# Substitutions at the interface of an antibody Fv with UPF0122 protein VUQ09_04115

Target, UPF0122 protein VUQ09_04115: MQLEKTLKMNMLFDFYGELLTNKQQDYLHYYYREDYSLGEIAEQTGVTRQAVFDNIRRSEALLNDYEQSLQLYKKNKERQQKMNQLRTYIDKHYDQDQTLQALVRALK

Starting Fv: VH: QVQLVQSGAEVKKPGASVKVSCKAFGYTFTESFIHWVRQAPGQGLEWVGWIFPYDGVTRYAQKFQGRVTMTRDTSISTAYMELSRLRSDDTAVYYCARHPLGSGGTIDSWGQGTMVTVSS VL: DIQMTQSPSSVSASVGDRVTIACQASQYINSYLNWYQQRPGKAPQLLIYKASSLQSGVPSRFSGSGSGTDFTLTINSLQPEDFATYYCQQNFDNPFTFGGGTKLEIK

This is the structural model for those sequences.
Amino acid sequence: MQLEKTLKMNMLFDFYGELLTNKQQDYLHYYYREDYSLGEIAEQTGVTRQAVFDNIRRSEALLNDYEQSLQLYKKNKERQQKMNQLRTYIDKHYDQDQTLQALVRALK
Amino acid sequence: QVQLVQSGAEVKKPGASVKVSCKAFGYTFTESFIHWVRQAPGQGLEWVGWIFPYDGVTRYAQKFQGRVTMTRDTSISTAYMELSRLRSDDTAVYYCARHPLGSGGTIDSWGQGTMVTVSS
Amino acid sequence: DIQMTQSPSSVSASVGDRVTIACQASQYINSYLNWYQQRPGKAPQLLIYKASSLQSGVPSRFSGSGSGTDFTLTINSLQPEDFATYYCQQNFDNPFTFGGGTKLEIK
Repeated sequence: MQLEKTLKMNMLFDFYGELLTNKQQDYLHYYYREDYSLGEIAEQTGVTRQAVFDNIRRSEALLNDYEQSLQLYKKNKERQQKMNQLRTYIDKHYDQDQTLQALVRALK
Repeated sequence: QVQLVQSGAEVKKPGASVKVSCKAFGYTFTESFIHWVRQAPGQGLEWVGWIFPYDGVTRYAQKFQGRVTMTRDTSISTAYMELSRLRSDDTAVYYCARHPLGSGGTIDSWGQGTMVTVSS
Repeated sequence: DIQMTQSPSSVSASVGDRVTIACQASQYINSYLNWYQQRPGKAPQLLIYKASSLQSGVPSRFSGSGSGTDFTLTINSLQPEDFATYYCQQNFDNPFTFGGGTKLEIK
């Protein structure tokens, strides 16, 4: 399993998972969060291993399509970059302002 | 208080189209799916499809694919369902219903229904 | 599509009775099963979601149980206002599908 793909899919699932059916959410949860094999999911749900694979592949495609339209993942990354720049500037120039330091630490 | 207010009853001839509106109140319109469900006289409930108002993505029951179009106008918090090439067996009450994001797919509020009668 | 089969199609009962309505899914749906009440001439109203969770404002005499494929709605101590048709509905997979309904008539 490719680490980069897994990290991206888990983030997209956090952002867009509620836009999927409960079946799709359950299968992705078992596969990406519980580390179940396709065979274990198939056994629990009473379907073939291929049906599980097809469902997961469709779900991944939908998550990518939602990101292409909504870009919450991209916007979140851009926001964090700007927040890191802000923290760095404040640490360098305002390290004695305890109120400002506390406010910046409260940001996410 | 969540409220869905639908447009009034329609009488149509076979082959025509109908467009039903559903105006949402008391919640953030773009944070819930709108489902459309119909009920023929004396019959049970039949799911037609849903729209997610944030981006306009839709999903339709296969039976209606090619005849139904769901749209929305986020500036007035209103969803629409248009059904074309009407037949007498499309005579039904059409409901819009809210499914909040994060509710696990639960429909928790319904409009009052719109009667669509298709007759020659 | 997931077919939902409700039984019985109608039931006649007295105030104070215990009534049980069954719902069976044609395939595994975990606990993604809702119950609705529809009074004559009115839109459906949610009673129970996720098989057993009671919707806010619904009296505690209503309860739901089940998982997988077999589900039950129970009304303990039937009241006159419970005269209605009851529908189960799966929201596990598209299309969402409803049972055929159970009409509850008060004797």

The site was largely helical. It included a hydrophobic patch (Y16, L19, Y66, L70 and L72), a short loop (L20 and T21) and mostly polar flanking residues (E18 and N22 to Y27). Antibody residues carry the prefix VH or VL, unprefixed residues belong to the target, and numbering is sequential along each chain. All structures and outcomes were predicted by computation, and none was checked by experiment.

## VH CDR-H3 beside E18

VH G102Y was expected to make little difference to the starting design. The glycine backbone had hydrogen-bonded to E18, whereas the tyrosine only grazed that residue, suggesting that the bond was dispensable.

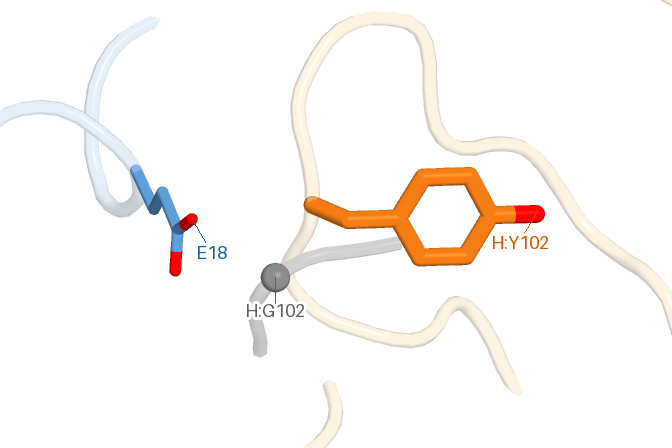
VH G102Y beside E18, with the old residue in gray, the new side chain in orange and the target in blue. Here and below, any dashes link polar atoms that lie close in one sampled model; some don't hold up in repeat predictions, and the text doesn't count them.

VH L101I was also predicted to be neutral, so the starting design remained the running best. Leucine lay against E18, and isoleucine reached L19 as well. Any gain may have been offset elsewhere, as VH V57 lost contact with Y66 and VL N94 with T21.

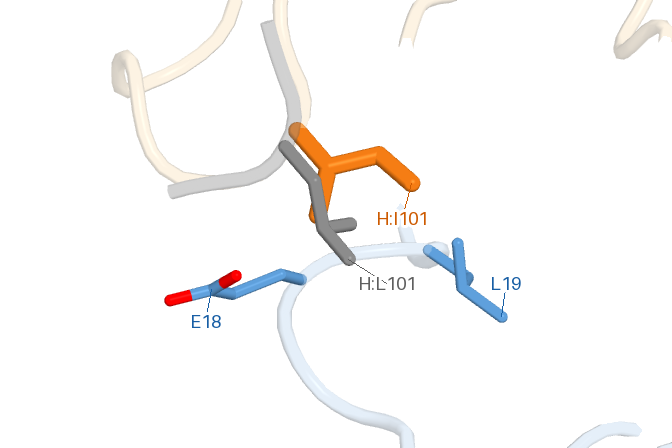
VH L101I with E18 and L19.

## VH CDR-H2 and the VL loops

Together, VH Y54W and VL F92W were expected to help, and both were carried forward. In CDR-H2, VH W54 rested on L70 as the tyrosine had. In CDR-L3, VL W92 kept the phenylalanine's packing and backbone hydrogen bonds with N22 and K23, while its larger ring extended to D26 and Y27. Because the substitutions came together, neither could be credited alone.

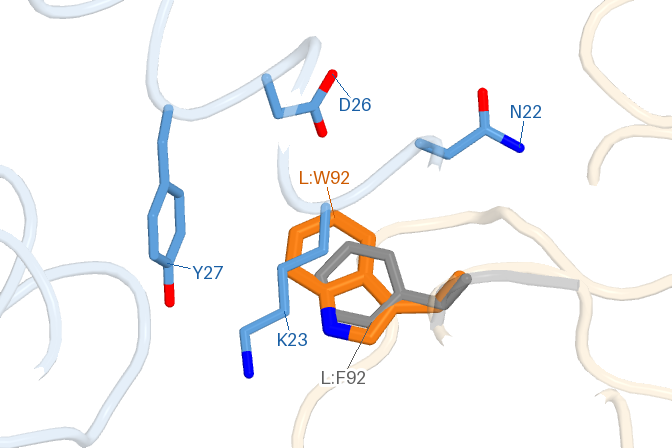
VL F92W with N22, K23, D26 and Y27.

VL N94T was expected to help further and joined the running best. The contacts did not explain this: threonine only brushed T21, against which asparagine had packed, and the backbone hydrogen bond between VL W92 and N22 was absent from this model.

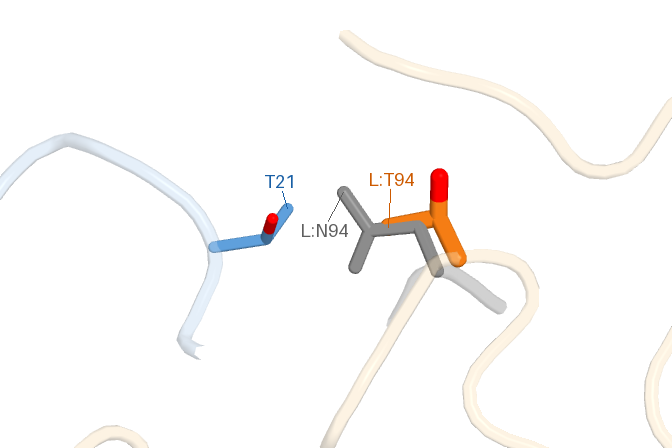
VL N94T beside T21.

Introducing VL W92D was expected to hurt. Where tryptophan had covered N22, K23, D26 and Y27, aspartate made no persistent contact, and the Fv sat differently on the target. Loss of the ring, or a negative charge near D26, may have disfavored the earlier arrangement.

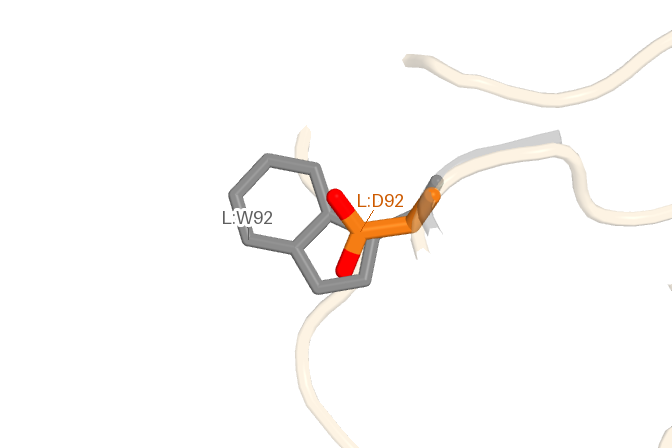
VL W92D, with the previous antibody superimposed on the new pose and no target residue near enough to draw.

In CDR-L1, VL Y32T was likewise expected to hurt. Tyrosine had lain against N22 and D26 and hydrogen-bonded to the latter. Threonine, probably too short to reach the carboxylate, retained only the N22 contact, and VL W92 lost its contact with Y27.

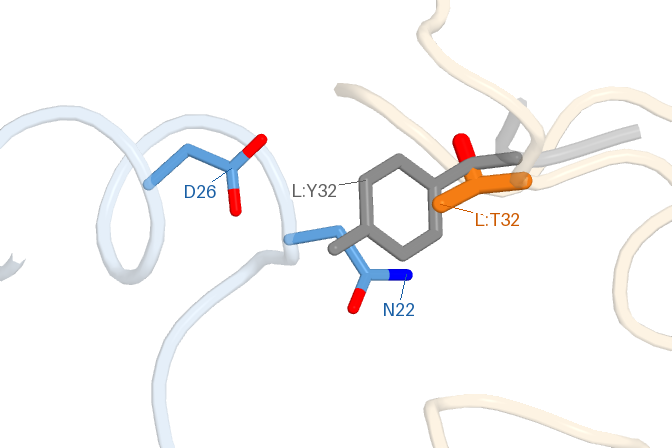
VL Y32T with N22 and D26.

## VH CDR-H3 and the target loop

The design carrying VH G105Q became the running best, as this substitution was expected to help. Glycine had made no lasting contact, but glutamine hydrogen-bonded to the backbone of E18 and L20 and leaned against T21. Its amide plausibly suited the main-chain groups left available where a target helix gave way to the loop.

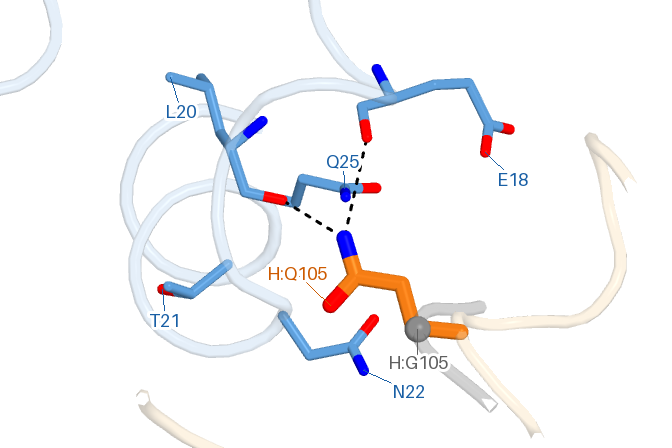
VH G105Q with E18, L20, T21, N22 and Q25.

## VH CDR-H2 and the hydrophobic patch

VH D55W was expected to help and was retained. Aspartate had scarcely reached L70, whereas tryptophan settled against Y16, L19, L70 and L72. A broad ring probably suited this nonpolar surface better than a carboxylate, which is costly to remove from water. New contacts also formed between VH F33 and E18 and between VH V57 and L19.

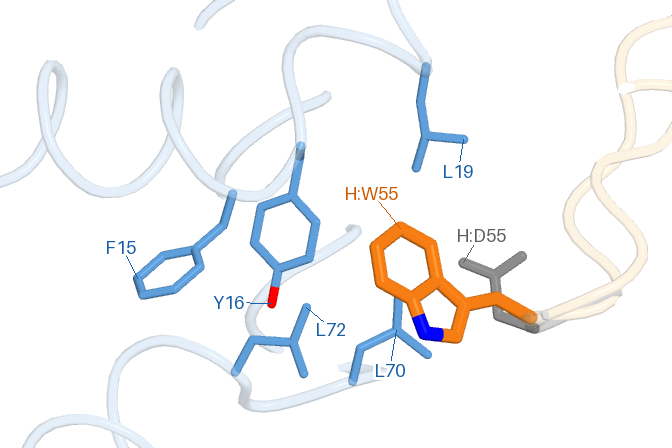
VH D55W with F15, Y16, L19, L70 and L72.

Little change was expected from VH W55Y, and tryptophan stayed. Tyrosine kept L70 and L72 but gave up Y16 and L19, while VH F33 parted from E18. An aromatic ring over L70 and L72 may therefore have supplied most of the benefit at this position.

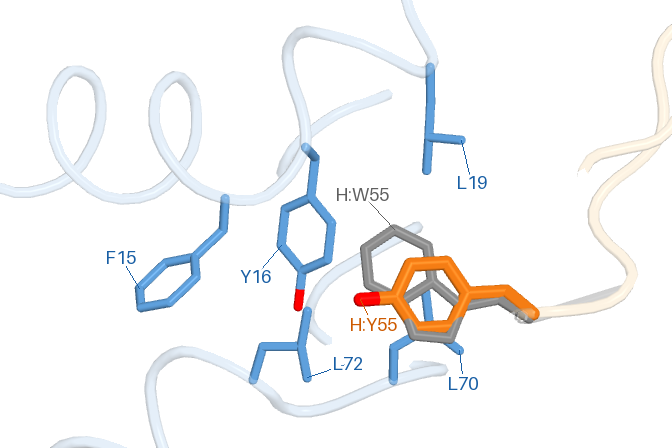
VH W55Y with F15, Y16, L19, L70 and L72.

VH V57M was expected neither to help nor to hurt, and was not kept. Methionine added L70 to the valine's contacts with L19 and Y66. Since VH W55 already covered L70, the extra reach may have been redundant.

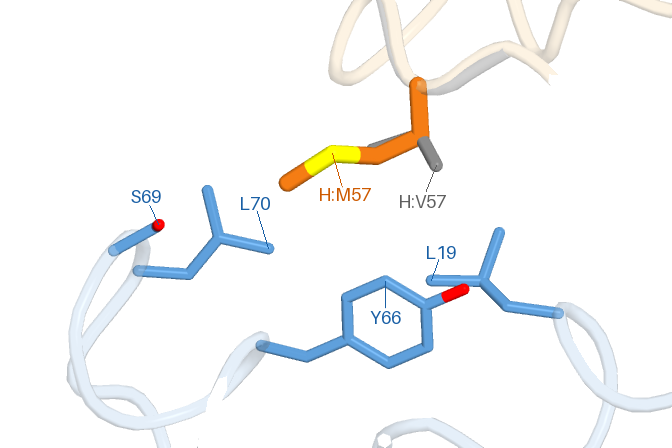
VH V57M with L19, Y66, S69 and L70.

With VH R59S, the prediction was again essentially unchanged, and arginine remained. Its hydrogen bond to the L19 backbone disappeared, and the short serine found no stable partner on the target. That bond apparently contributed little on balance.

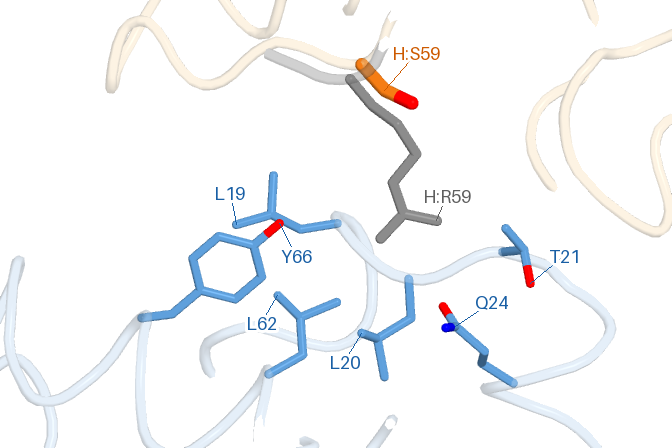
VH R59S with L19, L20, T21, Q24, L62 and Y66.

## The surface from E18 to Y27

VH L101H had no appreciable predicted effect and was set aside. Histidine preserved the leucine's packing against E18 and added a hydrogen bond to it. Such a bond may merely have replaced one with water, consistent with leucine, isoleucine and histidine all faring alike here.

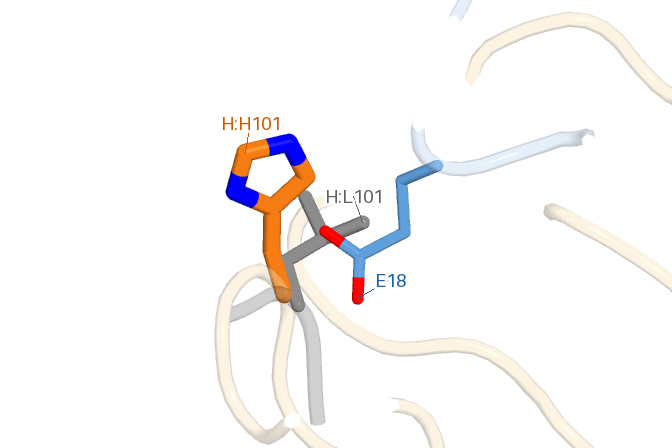
VH L101H beside E18.

The reversion VL W92F was expected to be neutral, leaving tryptophan in the running best. Phenylalanine maintained the packing and backbone hydrogen bonds with N22 and K23 but did not reach D26 or Y27. The tryptophan's wider coverage thus seemed unnecessary in this background. This hinted that VH Y54W had contributed to the earlier paired gain, although it was never examined alone.

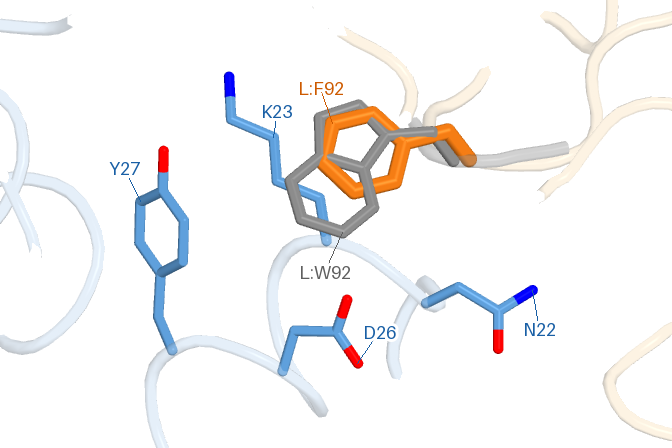
VL W92F with N22, K23, D26 and Y27.

VL Y32L was expected to hurt. Like threonine, leucine touched N22 but lost both the packing and the hydrogen bond with D26. VL W92 again lost Y27, and VH Q105 lost its bond to the E18 backbone. Both replacements suggested that this position depended on the tyrosine's engagement of D26, although they did not separate the role of the ring from that of the hydroxyl.

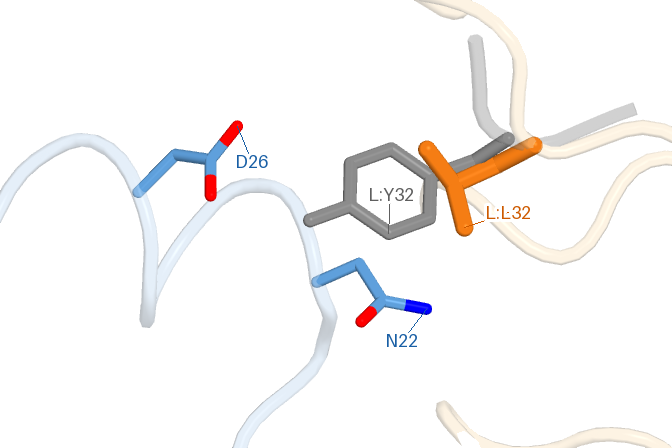
VL Y32L with N22 and D26.

Repeated on the current running best, VL W92D was expected to hurt severely. This time aspartate kept the backbone hydrogen bonds with N22 and K23, and added a backbone hydrogen bond to T21 and a salt bridge with K23. However, its packing shrank to K23 alone, and its carboxylate lay close to that of D26. The salt bridge from VL D93 to K23 and the bond from VH Q105 to E18 were also lost. Charge repulsion and removal of the ring probably outweighed the new polar contacts, particularly as K23 had only changed partners.

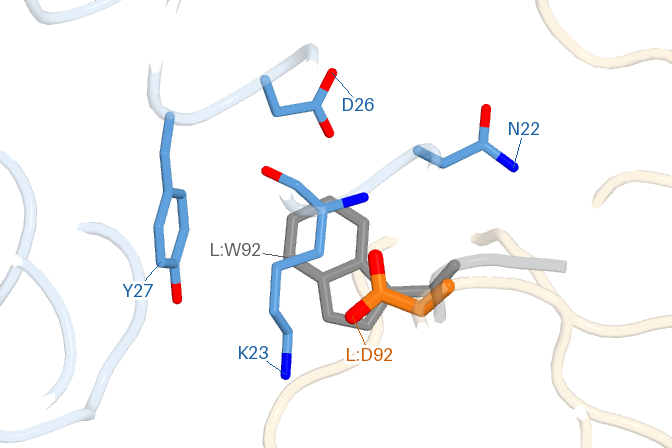
VL W92D with N22, K23, D26 and Y27.

## The CDR3 loops around T21

VH Q105Y was expected to leave matters much as they were, so glutamine was retained. Tyrosine reproduced the hydrogen bonds to the E18 and L20 backbone, bonded to that of L19 as well, and lay against L20 and T21. The position appeared to accept quite different side chains that could reach the main chain with a polar group. The added contacts brought no clear gain, and VH F33 lost its contact with E18.

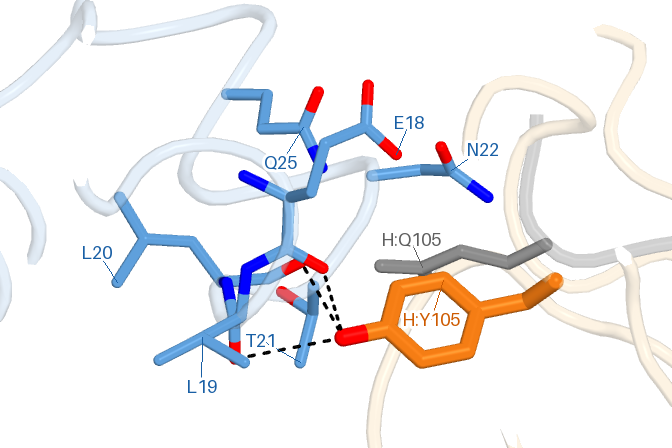
VH Q105Y with E18, L19, L20, T21, N22 and Q25.

The combination of VH Q105H and VL N91R was expected to hurt. Histidine lost the glutamine's bonds to E18 and L20 and made no consistent target contact, while arginine kept the asparagine's backbone hydrogen bond to N22. The missing bonds offered a plausible explanation, but a cost from the bulky, charged arginine could not be excluded.

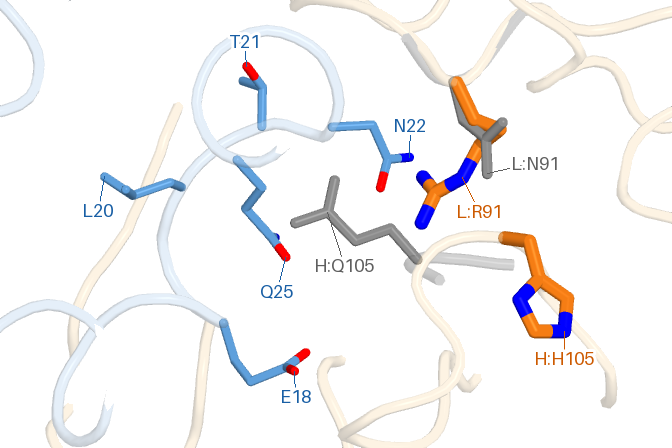
VH Q105H and VL N91R with E18, L20, T21, N22 and Q25.

## The complete interface

The best design overall carried VH Y54W, VH D55W, VH G105Q, VL F92W and VL N94T. Together these were expected to help greatly relative to the starting Fv, and the interface was predicted with confidence.

Final Fv: VH: QVQLVQSGAEVKKPGASVKVSCKAFGYTFTESFIHWVRQAPGQGLEWVGWIFPWWGVTRYAQKFQGRVTMTRDTSISTAYMELSRLRSDDTAVYYCARHPLGSGQTIDSWGQGTMVTVSS VL: DIQMTQSPSSVSASVGDRVTIACQASQYINSYLNWYQQRPGKAPQLLIYKASSLQSGVPSRFSGSGSGTDFTLTINSLQPEDFATYYCQQNWDTPFTFGGGTKLEIK

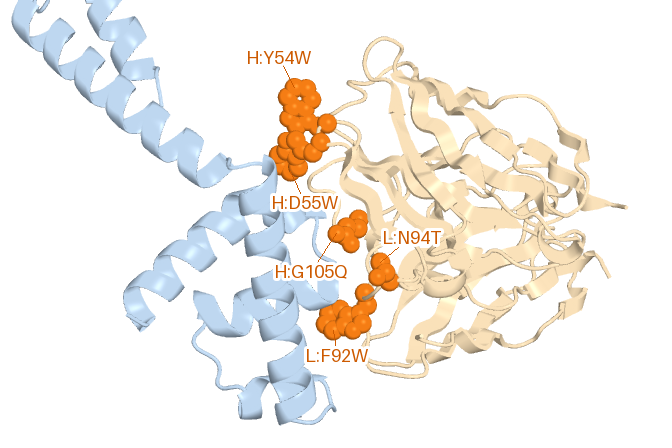
The final complex, with the target in pale blue, the antibody in pale orange and side chains that differ from the start as orange spheres.

## What the predictions favored against this target

Over the hydrophobic patch, the predictions favored an aromatic residue at VH 55, either tryptophan or tyrosine, covering L70 and L72. Alongside it, VH F33, VH W50, VH F52 and VH V57 surrounded L19. At the target loop, they favored a side chain at VH 105 able to hydrogen-bond to the backbone of E18 and L20, as glutamine and tyrosine did. Against N22 to Y27, they favored tyrosine at VL 32 to engage D26, and tryptophan or phenylalanine at VL 92 to lie over N22 and K23. Threonine was preferred to asparagine at VL 94, for no evident structural reason.

VH positions 57, 59, 101 and 102 tolerated the substitutions examined, and extra contacts there offered no predicted advantage. The changes to avoid were aspartate at VL 92 near D26, replacements of VL Y32 that no longer reached D26, and the pairing of VH H105 with VL R91.